The target was a thioesterase domain-containing protein from the Terrabacteria group.

Target sequence: MVEGAFPFAIRQRVRFAETDLQGVVYYANYLVYAEVGRIAYLRELGVAYEDLTAQGLDFTIGEASVRYHAPLRFDEEFDVRVRVGTIRRVSWAFEYAIDRADGLRCADASTVQVILARPSQKAARIPQRLRAALAAA

Starting nanobody, numbered sequentially along the chain: QVQLVETGGGLVQAGGSLRLSCATSGFTGRIYYMGWYRQAPGKERELVASINSFGGTYYADSVKGRFTISRDNAKNTISLEMNSLKPDDTAVYYCNIAKGILSTKENWGQGTQVTVSS

All structures and changes in binding described here were predicted, and none was measured.

The first mutant combined Y32R and Y33R in the binder's CDR1. Y32 had rested against target residues E44, L45 and G46, and Y33 against the target's R129. With both edits, the binder was predicted to hold the target far less firmly than the starting design did, and they were dropped. No reliable pose emerged. An arginine at 33 may have been repelled by R129, but the two edits could not be judged separately.

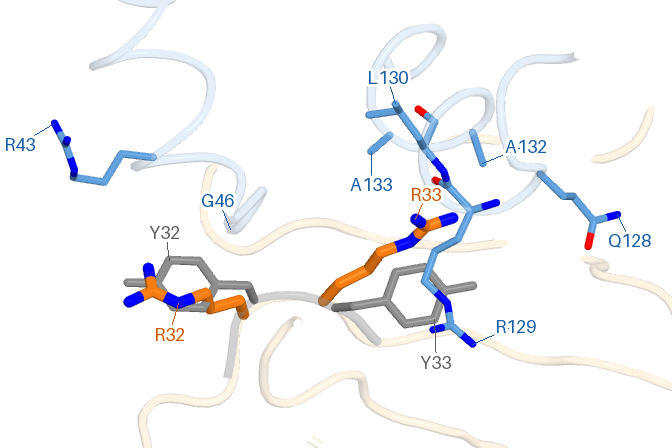
Y32R and Y33R laid onto the starting pose near target G46 and R129, with old side chains gray, new ones orange and target residues blue. Each close-up shows one of several predicted models, with close polar atoms joined by dashes; the text goes by what most predictions agree on, which may be fewer bonds.

F54N, in CDR2, replaced a ring that lay against the target's F8, Y41, E44 and L45. On this prediction, the edit made binding weaker, and it was not kept. The mutant could not be placed with confidence. A small polar amide was probably a poor substitute for phenylalanine on this largely aromatic and aliphatic patch.

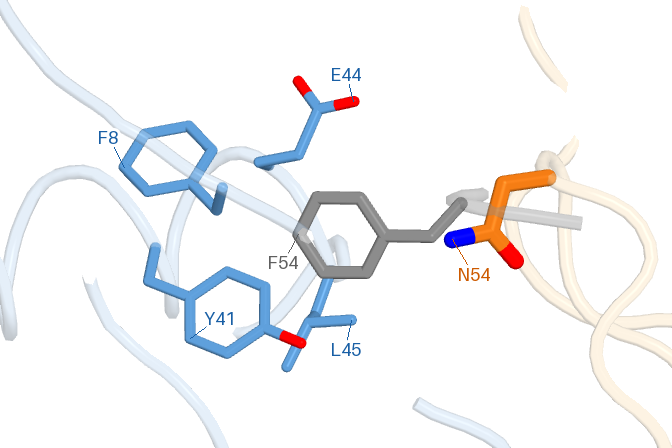
F54N beside target F8, Y41, E44 and L45.

Y58N removed another CDR2 ring, which had covered the target's A132. We expected this mutant to bind more weakly than the starting design, still the best design so far. Its pose was uncertain, but asparagine likely offered too little surface to cover the small alanine on the target helix.

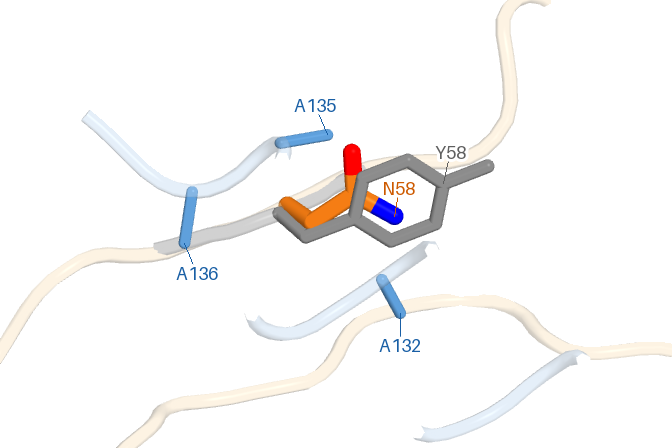
Y58N near target A132, A135 and A136.

I101F changed a CDR3 residue that sat among the target's L45, V47, R129 and L130, with its backbone hydrogen-bonded to R129 and to the backbone of target G46. Incorporating the edit sharply reduced predicted affinity, so isoleucine stayed. No dependable complex was obtained. Since phenylalanine is also hydrophobic, the trouble probably lay in its size and flat shape.

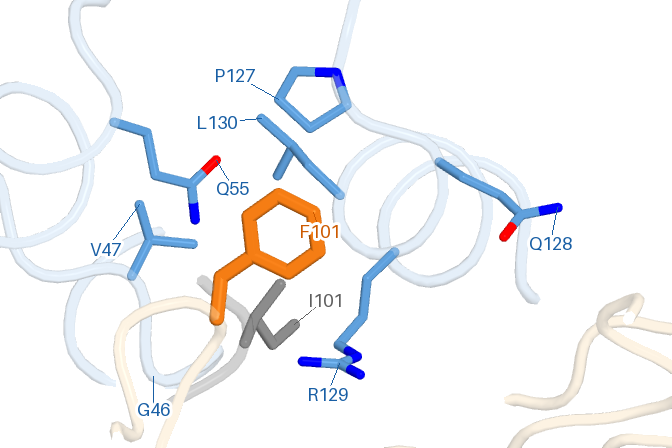
I101F laid onto the starting pose among target G46, V47, R129 and L130.

G100N and L102I altered the residues on either side of I101. G100 had only grazed the target's G46 and R129, while L102 had touched target L52 and P127 and made a backbone hydrogen bond to Q55. With these edits, the modelled binder held the target more firmly, and the mutant became the best design so far.

N100 lay against the target's D51 and hydrogen-bonded to it. I102 gave up the P127 contact and the backbone bond, and nestled among target V47, D51, L52, Q55 and L130. Further along the loop, the backbone of S103 gained a hydrogen bond to target R129, and T104 gained one to target Q55. A donor for the aspartate and a better nonpolar fit may both have helped, though neither edit was tried alone. Both were carried forward.

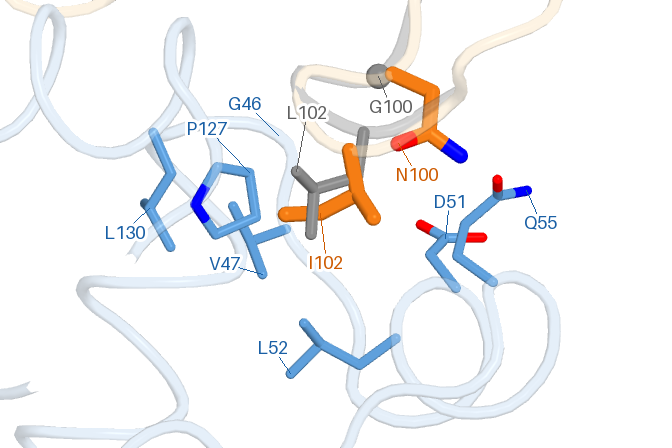
G100N and L102I with target V47, D51, L52, Q55 and L130.

R30H replaced the CDR1 arginine that formed a salt bridge with the target's E44. By this prediction, the edit made binding much weaker than that of the best design so far, and it was discarded. The pose was unresolved. Histidine is shorter and mostly uncharged at neutral pH, so it probably could not maintain the ion pair.

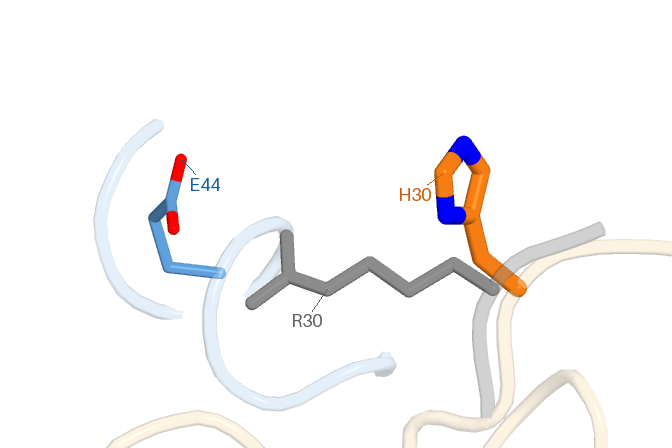
R30H next to target E44.

I101Q put an amide where isoleucine now touched the target's G46, V47, R129, L130 and A133. For this mutant, we expected binding far weaker than that of the best design so far. There was no trustworthy pose to inspect, but burying a polar group against valine and leucine would likely cost hydration with little in return.

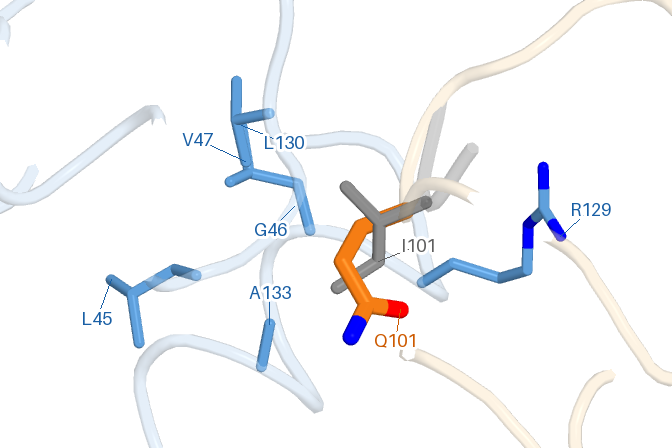
I101Q among target L45, G46, V47, R129, L130 and A133.

E106W changed a CDR3 glutamate that leaned on the target's R129 and formed a salt bridge with it. Incorporating tryptophan greatly lowered the computed affinity, and E106 was retained. The new contacts could not be established. Tryptophan can stack on arginine, but any such gain apparently fell short of offsetting the lost charge or added bulk.

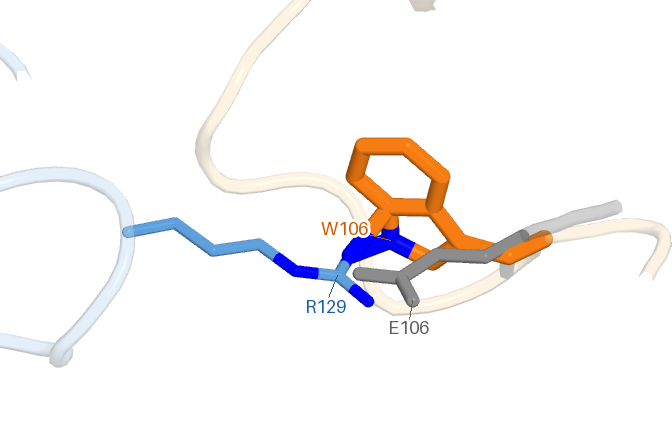
E106W beside target R129.

The next mutant paired N100W with E106Q, changing the binder's hydrogen-bond partner for target D51 and its salt-bridge partner for target R129. With this pair, the binder held the target much less firmly in the prediction, and neither edit was kept. It found no well-defined pose. Both the bulky ring at 100 and the missing charge at 106 were plausible causes.

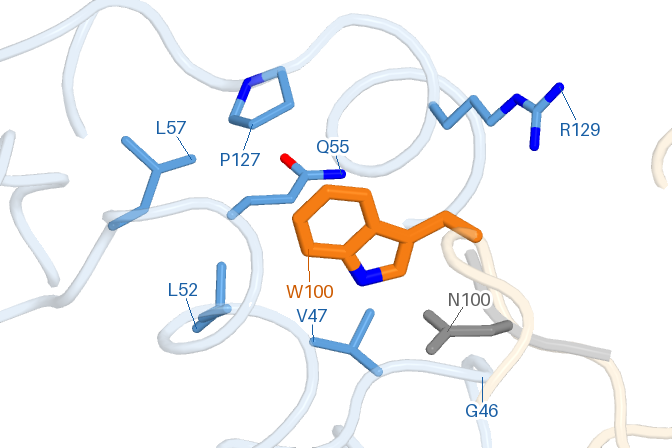
N100W near target V47, L52, Q55, P127 and R129.

Y33D and I101H came together. Y33 had lain against the target's R129, and I101 between that arginine and target V47 and L130. On this prediction, the edits made binding far weaker, and the best design so far was unchanged. No convincing pose was found. Aspartate might have paired with R129, but removing a ring and putting polar histidine in a hydrophobic site probably outweighed any attraction.

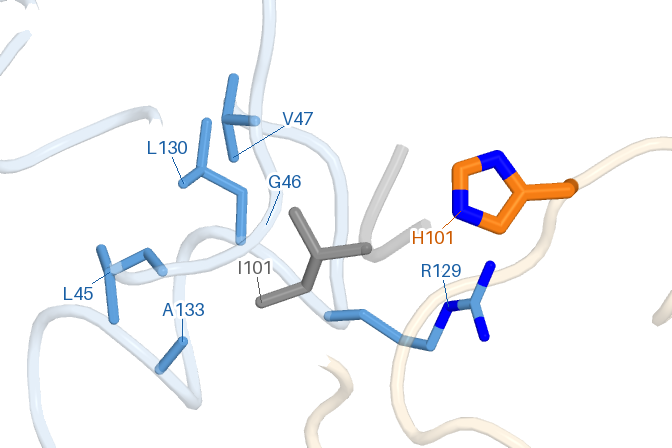
I101H laid onto the earlier design's pose, with target V47, R129 and L130.

Y32G removed the CDR1 side chain that covered the target's E44, L45 and G46, where a helix gave way to a loop. We expected this mutant to bind far more weakly than the best design so far. Its position on the target was uncertain. Glycine presumably left that surface bare and may also have loosened CDR1.

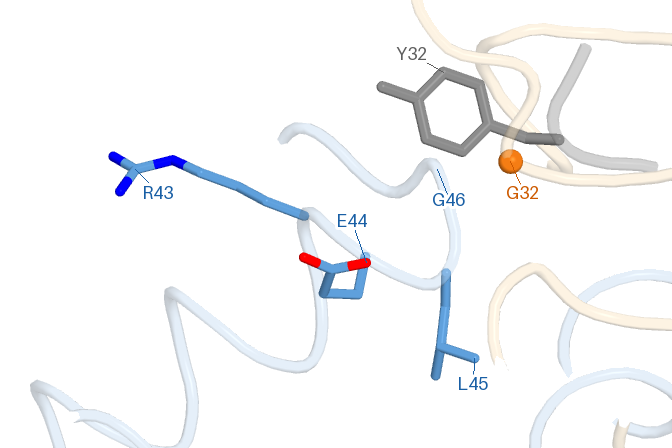
Y32G beside target R43, E44, L45 and G46.

F54N was then made in the design carrying N100 and I102, where F54 still contacted the target's F8, Y41, E44 and L45. Incorporating it cut predicted affinity steeply, so F54 remained. Again no reliable pose emerged, suggesting that the revised CDR3 could not make up for losing the ring on this patch.

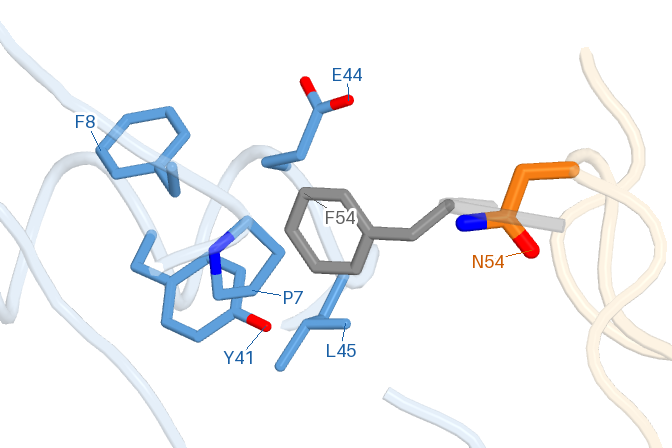
F54N with target P7, F8, Y41, E44 and L45.

S53T and I101T introduced threonines into CDR2 and CDR3. S53 had hydrogen-bonded to the backbone of target E44, and I101 had filled the site by target V47 and L130. With the two edits, the binder was predicted to hold the target far less firmly, and both were set aside. The complex could not be modelled with confidence. Threonine branches like isoleucine but is smaller and polar, which may have mattered at 101, although crowding at 53 could also have contributed.

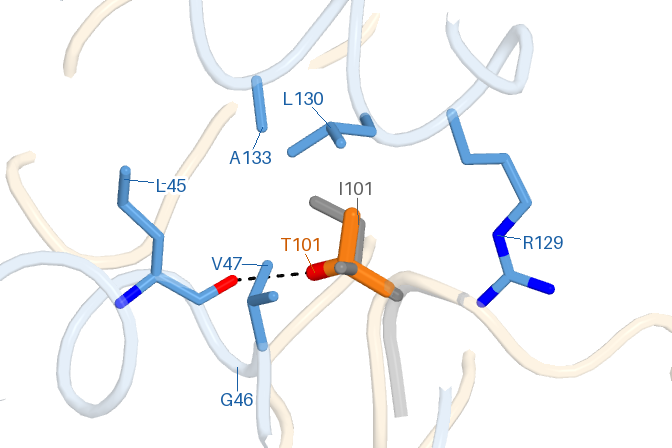
I101T among target L45, V47, R129, L130 and A133.

Y33F removed only the hydroxyl from the ring that rested on the target's R129. On this prediction, the edit made binding much stronger, and it was carried forward in the new best design so far. F33 kept the R129 contact and also reached target A132, while the binder's N96 lost its hydrogen bond to R129. Without a hydroxyl to accommodate, the ring may have settled more closely against the helix, though these modest changes did not fully explain so large a gain.

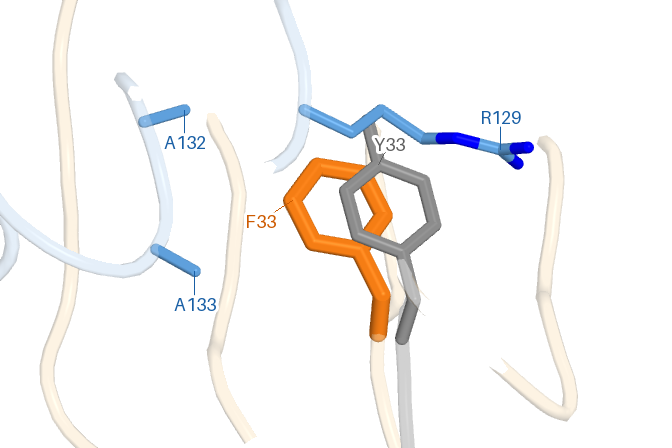
Y33F beside target R129, A132 and A133.

F33H was combined with T104F. F33 had touched the target's R129 and A132, whereas T104, in CDR3, now only brushed target Q55 and R129. For this mutant, expected binding was far weaker than that of the best design so far.

H33 stayed on R129 but lost A132, and F104 made only glancing contact with R129. Elsewhere, binder Y32 lost target E44, and binder N52 lost both its contact with target L45 and its hydrogen bond to the backbone of target A133. Hydrogen bonds appeared from the binder's L47 backbone to target Q128 and from its N96 to R129. A smaller, more polar ring at 33 may have shifted the binder, but T104F could have shared the blame.

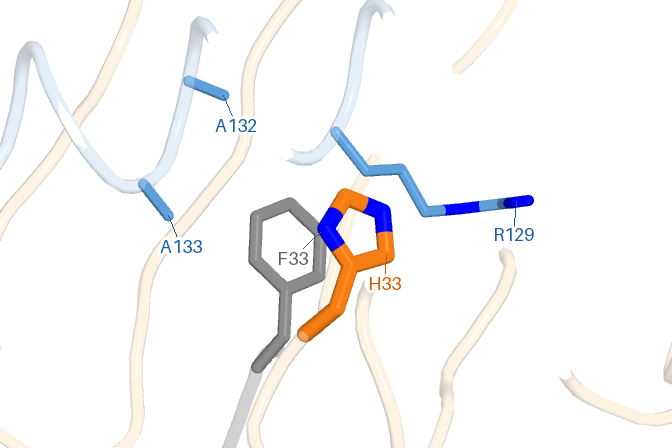
F33H beside target R129, A132 and A133.

Y32G was tried again, now next to F33, with Y32 still covering the target's E44, L45 and G46. Incorporating it greatly reduced modelled affinity, and tyrosine stayed. This time a pose was available, in which G32 scarcely reached L45. Binder F33 lost target A132, and I101 no longer packed against G46. Binder R30 gained packing on E44 and a hydrogen bond to its backbone, and N96 regained its bond to target R129. The tyrosine thus seemed to support its neighbours' packing as well as supplying its own.

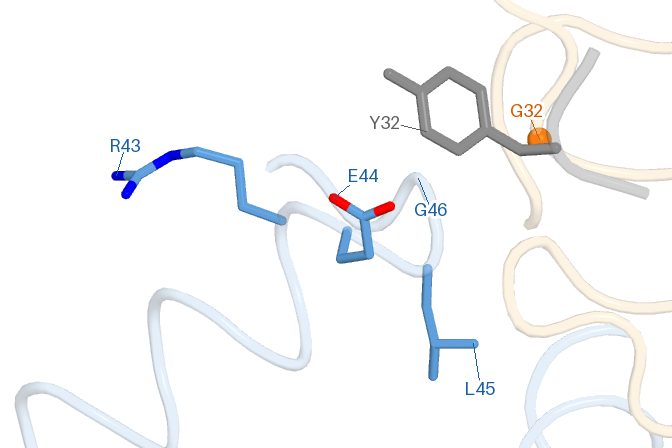
Y32G with target R43, E44, L45 and G46.

I101Y placed a phenol ring where isoleucine contacted the target's G46, V47, R129 and L130. With this edit, the binder's computed hold on the target was far less firm, and I101 was kept. No clear pose resulted. As with phenylalanine, the ring was probably too bulky for the site and may have displaced the backbone hydrogen bonds.

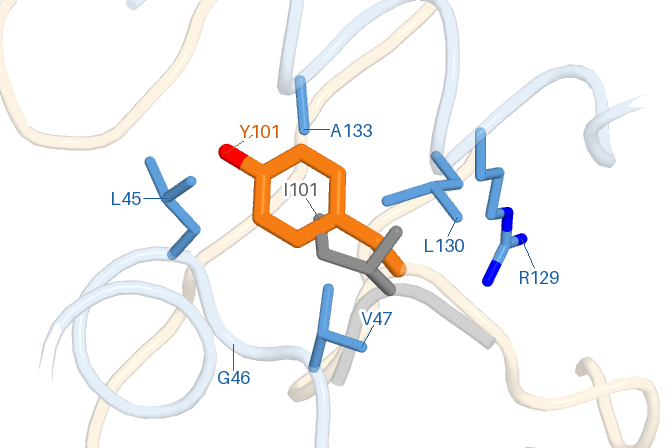
I101Y among target G46, V47, R129, L130 and A133.

F33W and S103I enlarged two residues beside the target's R129. F33 had packed against it and target A132, and S103 had bonded to it through the binder's backbone. On this prediction, the pair made binding much weaker, and it was not adopted. The pose was too uncertain to show why. Tryptophan may have been too large, or isoleucine may have distorted CDR3.

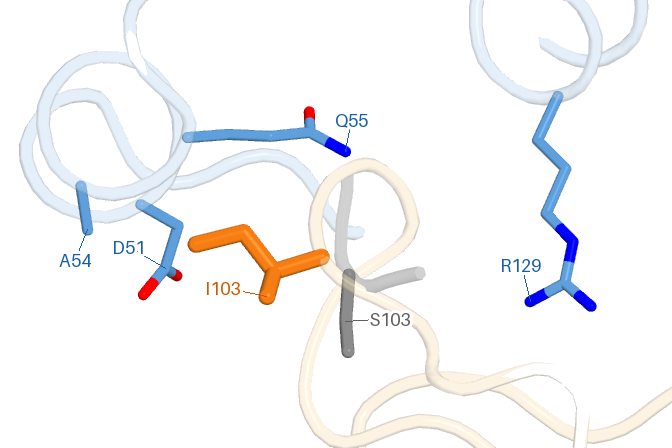
S103I near target D51, A54, Q55 and R129.

The best design overall carried Y33F, G100N and L102I. It was predicted to bind far better than the starting nanobody, and its interface was modelled with confidence.

Final sequence: QVQLVETGGGLVQAGGSLRLSCATSGFTGRIYFMGWYRQAPGKERELVASINSFGGTYYADSVKGRFTISRDNAKNTISLEMNSLKPDDTAVYYCNIAKNIISTKENWGQGTQVTVSS

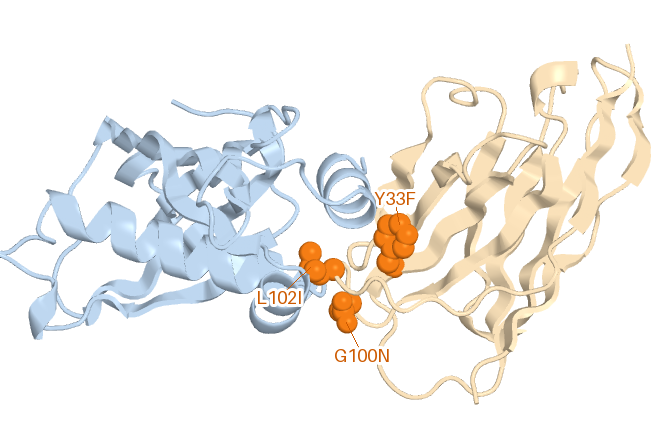
The whole final complex, with the target pale blue, the binder pale orange and the side chains from Y33F, G100N and L102I as orange spheres.

The predictions favored a binder that covered this target's nonpolar patches with closely fitting side chains. Binder position 101 needed isoleucine against target V47 and L130, with backbone bonds to G46 and R129; every mutant with an aromatic or polar residue there fared far worse. Aromatic rings were favored at binder 32, over target E44 to G46, at 54, against target F8, Y41 and L45, and at 58, over target A132. At binder 33, phenylalanine suited target R129 and A132 much better than tyrosine. N100 and I102 were favored as a pair, offering a hydrogen bond to target D51 and an aliphatic side chain beside L52.

Among charged residues, the predictions favored arginine at binder 30, opposite target E44. They also favored leaving binder E106 alone, although its salt bridge was not among the final design's contacts. The things to avoid were stripping away the interface rings, removing those charges and changing the size or polarity of residue 101. Extra hydrogen bonds were no guarantee of stronger predicted binding when packing was lost alongside them.